Reshaping a nanobody against a Bacillaceae DUF4871 protein

The target was a DUF4871 domain-containing protein from unclassified Bacillaceae, possibly just one domain of it.

Target sequence: MNIKWTSISLLFILAVSLLYGCSGEESWKPSETFTHDHLTLYGVEGTFGMVKVNGEADEPAFPVGQGRQYDLFFLGDSKEFGGATYTMMATHQGTEEAVQLYEGEIANNRSGAKLFLDEAGLWKISVTVDERPFASFIVEVDEK

Starting nanobody, numbered sequentially rather than by an antibody scheme: EVQLVESGGGLVQAGGSLRLSCVASGINVNLDYAAWYRQPPGNERDWVATILGNVIYYADSVKGRFTVSRDNAKNTLYLQMNSLEPEDTATYYCWDLDDRIWGQGTLVTVSS

Folding the sequences together gives this model.
Amino acid sequence: MNIKWTSISLLFILAVSLLYGCSGEESWKPSETFTHDHLTLYGVEGTFGMVKVNGEADEPAFPVGQGRQYDLFFLGDSKEFGGATYTMMATHQGTEEAVQLYEGEIANNRSGAKLFLDEAGLWKISVTVDERPFASFIVEVDEK
Amino acid sequence: EVQLVESGGGLVQAGGSLRLSCVASGINVNLDYAAWYRQPPGNERDWVATILGNVIYYADSVKGRFTVSRDNAKNTLYLQMNSLEPEDTATYYCWDLDDRIWGQGTLVTVSS
């Protein structure tokens, strides 16, 4: 009985399917924080940073289901942001829909945002300045 | 190891249309957060469009004429360019925001 070809084909198909399956879902991890002026910031070092400035000391940096205030830092040596508008968007892991978290104006390379994230887990935050791409990074939203 | 490859450029008459593609290759790369730029001959790169998942922004000069779409299964970003004008002549680049990498570009020439 000659079954060699069918067995080889099945193994090849299974191996190819496993390789595709492994790349079917993106593996996200929280982006590294960085230090700026003695603050630990979430963002992209040298480009953008944010830090929660209210809430309880023992809560997560990004608590689920609670509005929190964040200070925003627009970084860069040769950029001038005065009068520009930023927009913060976020995408929850496993979805394609970006939702707007906040928007505002930049003054003195700073701004502020009040954020509300209603799902726990990993979120990719993106920032645009005058609609141009500026920064993206991943944070973990946790329950208290 | 991550690469972006644009294609679909060429010579087209004013009023014509072209569809550009940007294919991302490499492990764990996608084009959910991306942009299109163009560089006219002898000039700086100009912003064309920003893509943030389902949200798309366009430069005023192309709004209404250019449309971005995406095929996530093929890891491909598209730029549909209609009603082309000679001022649209440029090398078109896609840019990936997450990894901050550029493609090699594809030349579009619009003749009058």

Every structure and outcome described here comes from prediction, and no affinity was measured.

The first variant combined N54F, D98W and R100V. In the binder's CDR2, N54 lay against target E97 and hydrogen-bonded to the backbone of A98. In CDR3, D98 formed a salt bridge with target K124 and a hydrogen bond with S136, while R100 bonded to the backbone of F134. The variant ranked far lower than the starting design, and no reliable binding mode emerged. Hydrophobic side chains could not supply those polar interactions, a plausible cost that cannot be assigned to any one replacement.

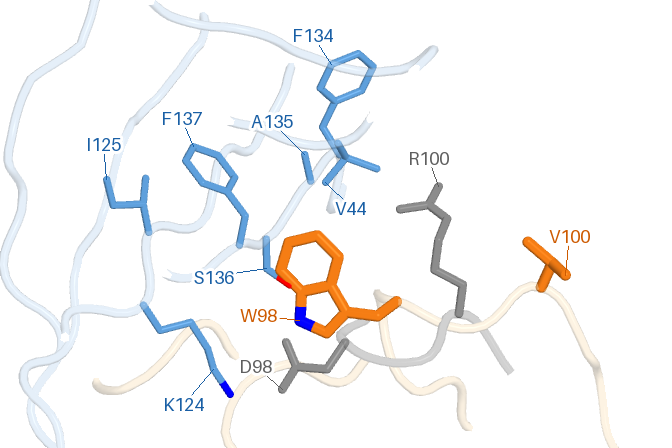
D98W and R100V overlaid on the earlier pose near target K124, F134 and S136, with old side chains gray, new ones orange and target residues blue. Here and below, any dashes link polar atoms that lie close in one sampled model; a bond that most other predictions lack is treated as absent in the text.

Next came V55I, D98E and R100L. The binder's V55, in CDR2, rested on target M89, and D98 and R100 held the polar contacts just described. This set was predicted to be severely damaging and could not be placed with confidence. Glutamate kept the negative charge, but its extra length may have mattered, as may the removal of the arginine.

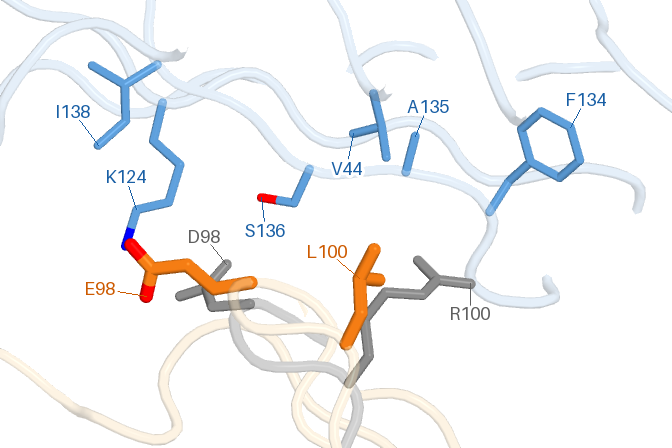
D98E and R100L beside target K124, F134 and S136.

The starting design then received V29T, Y57W and L97D. V29 in CDR1 had no consistent partner, Y57 in CDR2 lay against target E131, and L97 in CDR3 covered target P133, A135 and S136. This variant ranked higher and became the incumbent. T29 remained unengaged, W57 reached target T128 as well as E131, and D97 kept only P133. The binder's Y33 also rearranged, giving up target T91 and K124 for T128, P133 and the backbone of V127, while its L52 left T128. The broader tryptophan ring may have helped, but the credit belongs to the set.

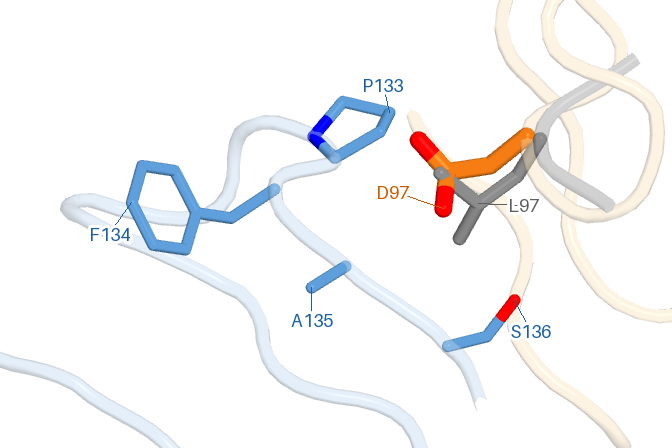
L97D next to target P133, A135 and S136.

Y33N, T50I and Y58F were tried on that incumbent. Y33 in CDR1 lay across target S126, T128, P133 and S136, with hydrogen bonds to the backbone at V127 and F134. In CDR2, T50 touched target P133 and bonded to the backbone of E131, a residue that Y58 only grazed. The result ranked much lower, with no dependable pose. Isoleucine lacks threonine's hydroxyl and asparagine offers little nonpolar surface, so either could have contributed.

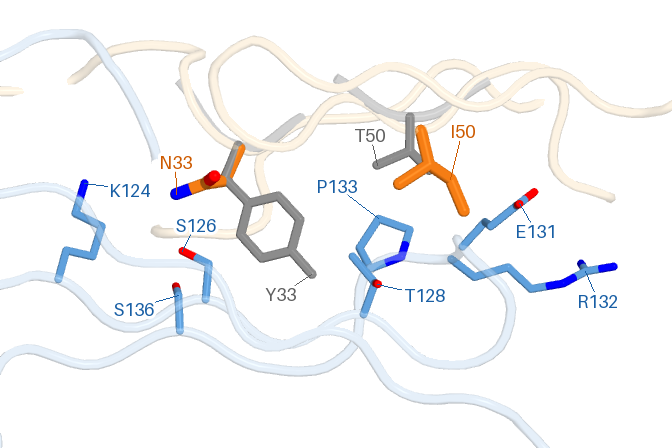
Y33N and T50I overlaid on the earlier pose among target S126, T128, E131 and P133.

Y33L then replaced the same tyrosine alone, with its spread of contacts from target S126 to S136. The replacement was predicted to be advantageous and was carried forward. Leucine touched just S126 and P133 of the target and made no hydrogen bonds. The tyrosine's bonds were evidently dispensable, and a compact hydrophobic side chain may have sat more comfortably beside the proline ring.

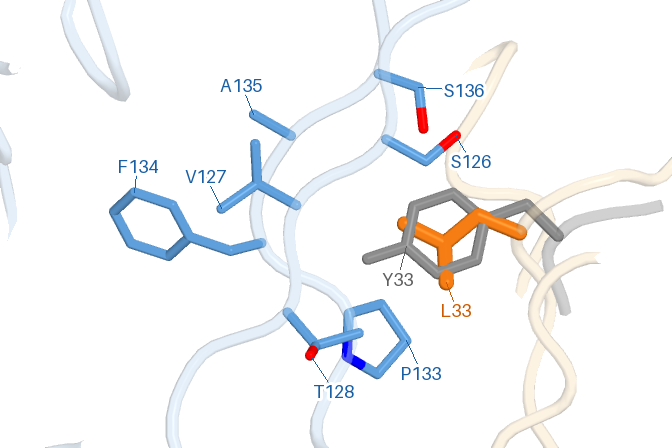
Y33L facing target S126, T128 and P133.

T50K put a long, charged side chain where the binder's threonine had touched target P133 and bonded to the backbone of E131. It ranked far below the incumbent, and the complex was no longer confidently modelled. A nearby glutamate might seem to invite lysine, but the existing bond was to the main chain, and the site probably suited a short hydroxyl-bearing residue.

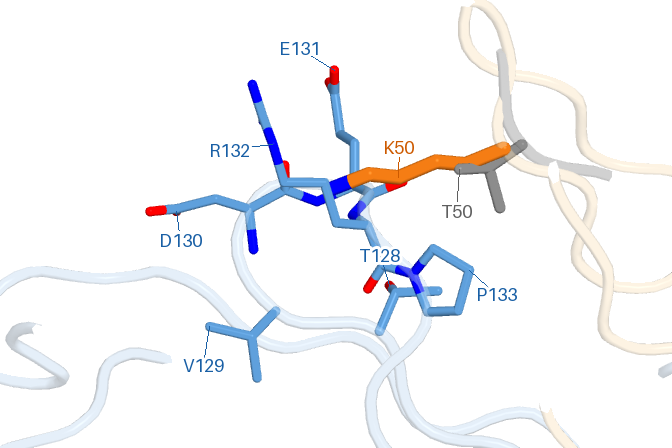
T50K overlaid on the earlier pose by target E131, R132 and P133.

Another variant brought together A35G, N54L and W57L. The binder's A35, in CDR1, sat against target P133, N54 by now only brushed E97, and W57 covered T128 and E131. The combination was predicted to be highly damaging, leaving the binder's position uncertain. Glycine and the leucine at 57 both removed packing surface, a possible cause that was not tested separately.

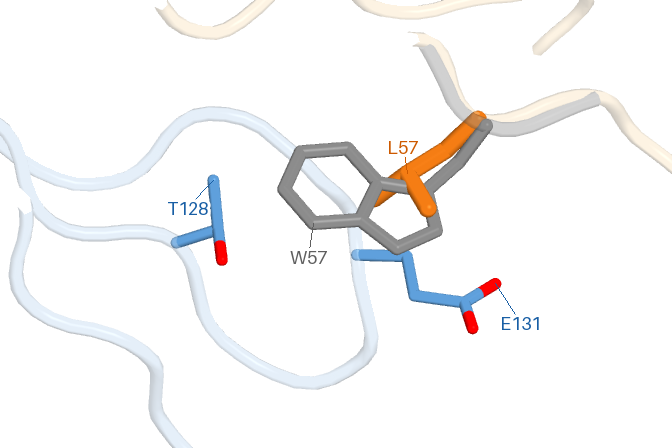
W57L overlaid on the earlier pose beside target T128 and E131.

R100P altered only the CDR3 arginine that bonded to the backbone of target F134. This variant ranked far lower and yielded no trustworthy pose. Proline cannot donate a hydrogen bond, and its ring restricts the main chain, so it may have distorted the loop as well as removing a contact.

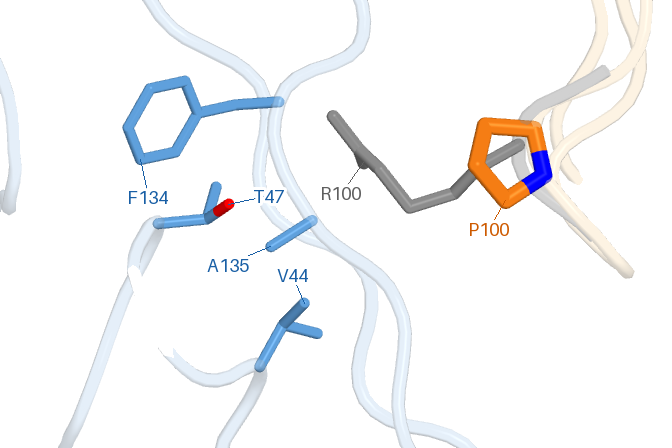
R100P near target F134 and A135.

One position earlier in CDR3, D99H replaced an aspartate that had no lasting contact with the target. It ranked higher and became the new incumbent. The histidine had no steady partner either, so direct contacts do not explain the gain. Removing a negative charge may have helped against a target rich in glutamates.

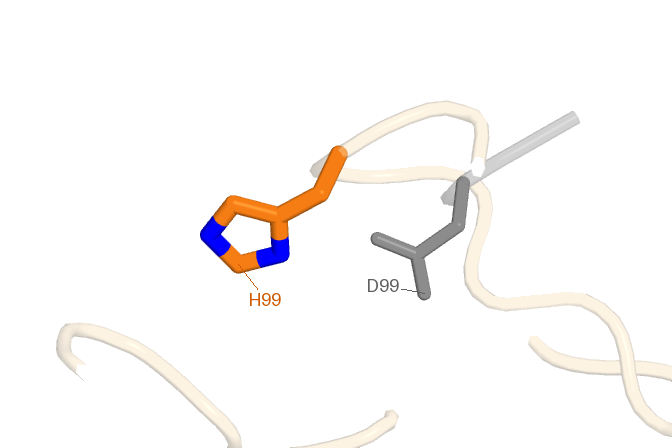
D99H, with no target residue close enough to be drawn.

G26L, N28S and L33R all fell in CDR1. The binder's G26 skimmed target S23 and G24, and its N28 lay against target S27 and hydrogen-bonded to the backbone at E25 and S27. L33 rested on target S126 and P133. Together the replacements were predicted to be very damaging, and no convincing complex formed. Arginine may have fitted poorly in the leucine's place, though the other changes could also have upset the loop.

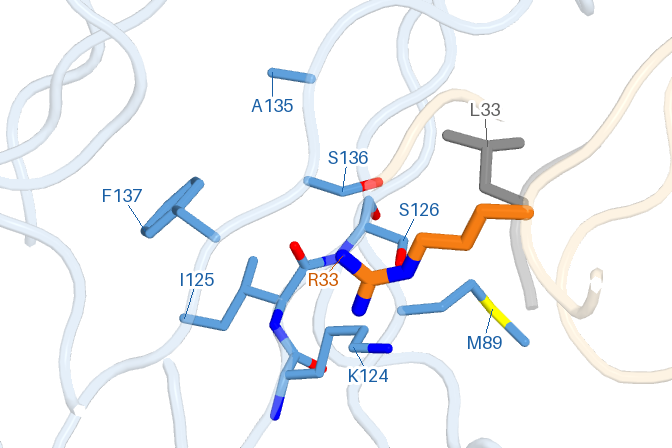
L33R overlaid on the earlier pose near target K124, S126 and S136.

The following variant carried N28K, D32P and V55I. The binder's N28 held target E25 and S27 as before, D32 in CDR1 formed a salt bridge with target K124, and V55 had only a glancing contact with M89. It ranked above the incumbent and took its place. K28 made a main-chain hydrogen bond with target G24, P32 lightly touched T91 and S126, and I55 settled onto M89. Elsewhere, the binder's L52 gained target T87 and H99 bonded to E26, although D98 also came close to that like-charged glutamate. The binder's D97 lost target A135, and R100 lost its bond to F134. Fuller hydrophobic packing and a stiffer CDR1 may have outweighed these losses and that of the salt bridge, but no replacement was isolated.

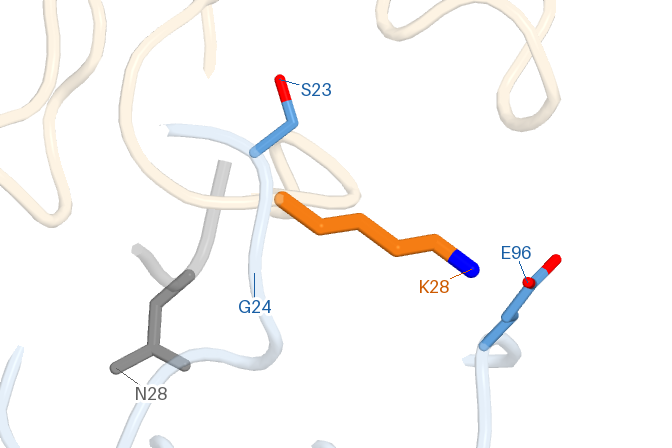
N28K near target S23, G24 and E96, with the old binder overlaid on the new pose.

I27T, A34P and D97F followed. In CDR1, I27 lay against target E26 and A34 was in faint contact with P133. The binder's D97 touched P133 and now hydrogen-bonded to both the side chain and backbone of target S136. The variant ranked far lower, with no credible placement. Phenylalanine could not make those bonds, and proline at 34 may have disrupted a strand of the nanobody itself.

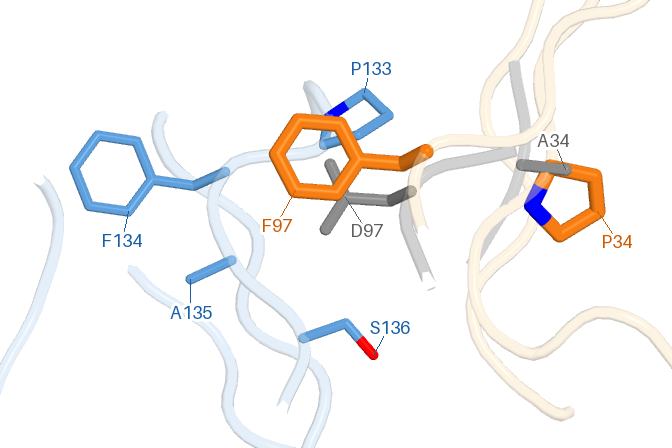
D97F and A34P by target P133 and S136.

L33E, A34K and D97G probed the same area, where the binder's L33 met target S126, T128 and P133, A34 grazed P133, and D97 held S136. These were predicted to be heavily damaging, and the pose again became unreliable. Adding charges around the target's proline while deleting the aspartate side chain probably cost both packing and hydrogen bonding.

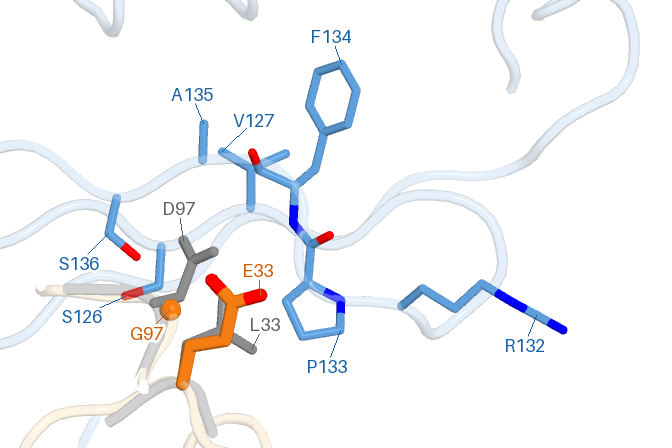
L33E and D97G overlaid on the earlier pose near target S126, P133 and S136.

L52F enlarged a CDR2 leucine that nestled against target T87, M89 and T128. It ranked lower than the incumbent. The ring kept those partners and added S126, but the binder's I55 lost target M89 and its framework N72 lost a hydrogen bond to E96. The extra bulk seems to have gained a local contact at the expense of others.

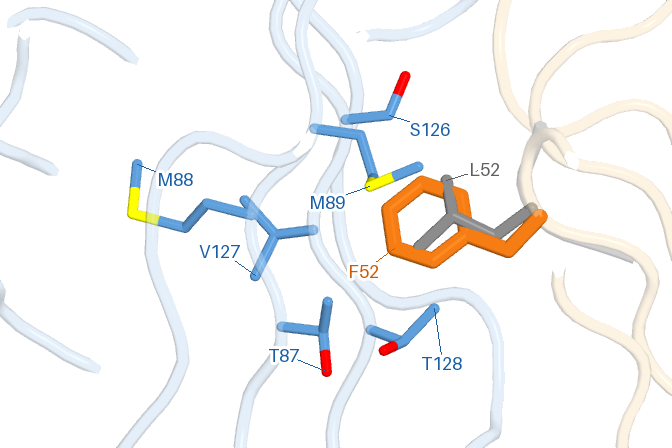
L52F against target T87, M89, S126 and T128.

D97N swapped an acid for an amide at the binder residue touching target P133 and bonding to S136. The replacement was predicted to be damaging. Asparagine kept P133 and the bond to the serine side chain, but not the one to its backbone. The binder's D98 gained a bond to S136 and moved away from target E26, while L33 lost T128. A carboxylate, with both oxygens able to accept hydrogen bonds, probably fitted this site better.

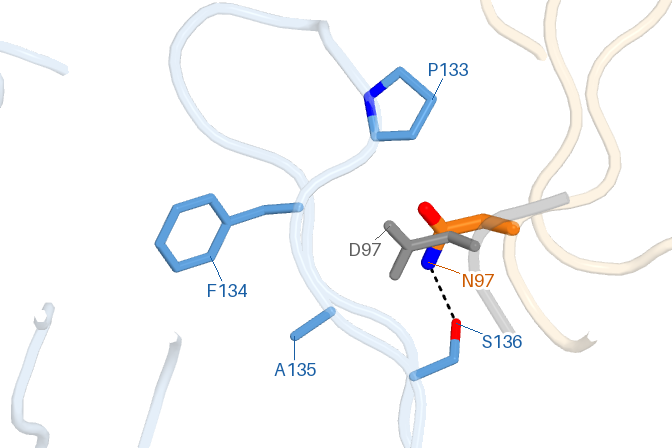
D97N beside target P133 and S136.

G26D, A34L and W95F were then combined. The binder's G26 and A34 made only marginal contact with target S23 and P133 respectively, whereas W95, at the base of CDR3, leaned on P133. This variant ranked well below the incumbent, by a large margin. Each new residue kept its predecessor's contact, and the binder's N30 gained target K124 while L31 gained E96 and E97. However, K28 lost its bond to target G24, L33 lost T128, and T50 no longer packed against E131. That suggests an unfavorable rearrangement, with no clear single cause.

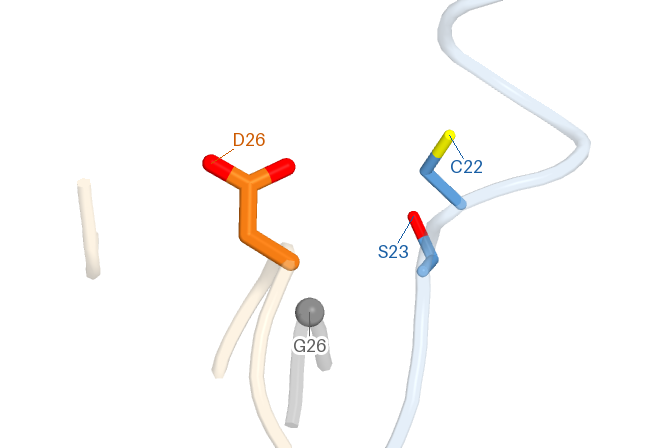
G26D near target C22 and S23.

K28T, G53L and D97L came next. The binder's K28 bonded through its main chain to target G24, G53 in CDR2 skimmed A98, and D97 held P133 and S136. The set was predicted to be strongly damaging, and the binder shifted on the target. T28 bonded to target E26, L53 met E96, E97 and A98, and L97 covered P133, F134 and A135, leaving S136 to the binder's D98. Meanwhile I27, T50 and L52 lost packing against target E26, E131 and T87 respectively. Leucine at 97 had been compatible with the starting pose, so the added bulk at 53 may have contributed to the shift.

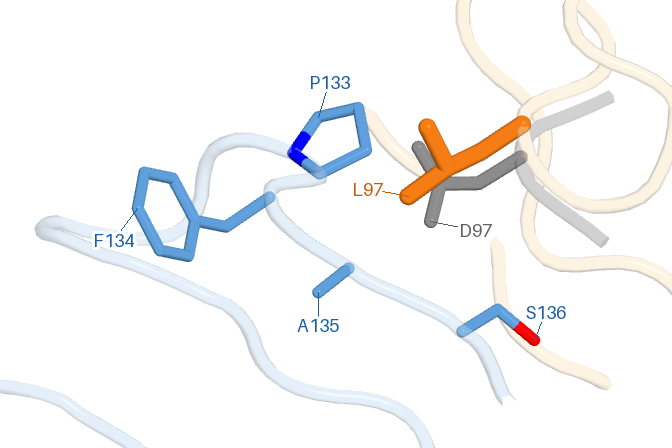
D97L alongside target P133, F134, A135 and S136.

T50K was tried again on the newer incumbent, whose threonine packed against target E131 and P133 and bonded to the E131 backbone. Once more it ranked far lower and gave no dependable pose. The intervening changes had apparently not made this site any more receptive to lysine.

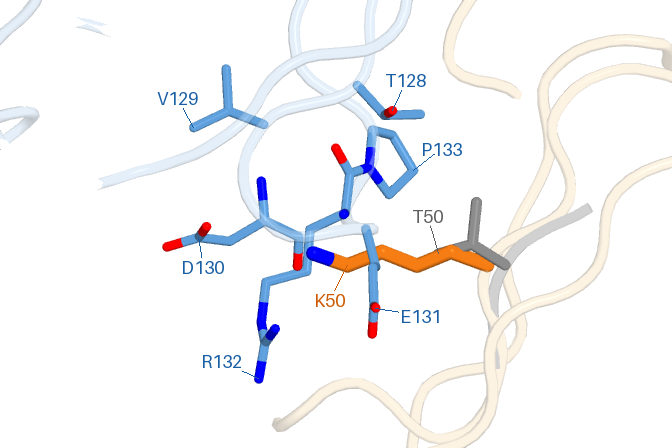
T50K overlaid on the incumbent's pose near target T128, E131 and P133.

The best design overall was the variant that introduced N28K, D32P and V55I, on top of V29T, Y57W, L97D, Y33L and D99H. It ranked far higher than the start, with a confidently predicted interface.

Its sequence: EVQLVESGGGLVQAGGSLRLSCVASGIKTNLPLAAWYRQPPGNERDWVATILGNIIWYADSVKGRFTVSRDNAKNTLYLQMNSLEPEDTATYYCWDDDHRIWGQGTLVTVSS

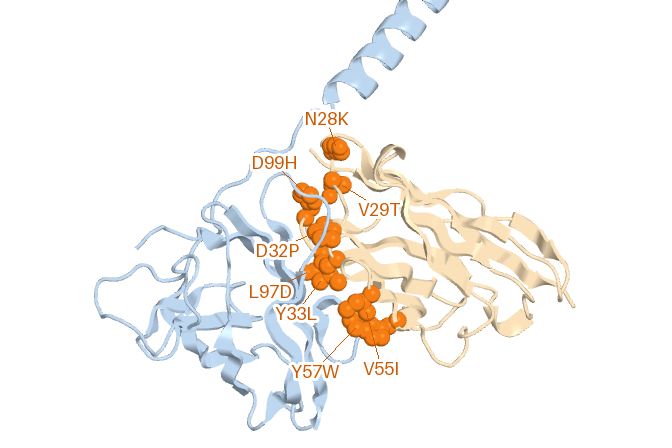
The whole final complex, with the target pale blue, the binder pale orange and side chains that differ from the start as orange spheres.

The predictions favor a binder that surrounds target P133 with L33, A35, T50, W95 and D97, while framework W47 and CDR2 W57 cover the neighboring E131. Single replacements gave the firmest preferences: leucine over tyrosine at 33, threonine over lysine at 50, leucine over phenylalanine at 52, aspartate over asparagine at 97 for bonding to target S136, and histidine over aspartate at 99. Support is less direct for isoleucine at 55 on target M89, tryptophan at 57 on T128, and aspartate at 98 paired with K124. At the edges, the binder's I27, K28 and H99 engaged target G24 and E26, and its N30 and N72 met E96. The predictions argue against lysine at 50, extra bulk at 52 and proline at 100 and, from combined variants only, against polar or charged residues at 33.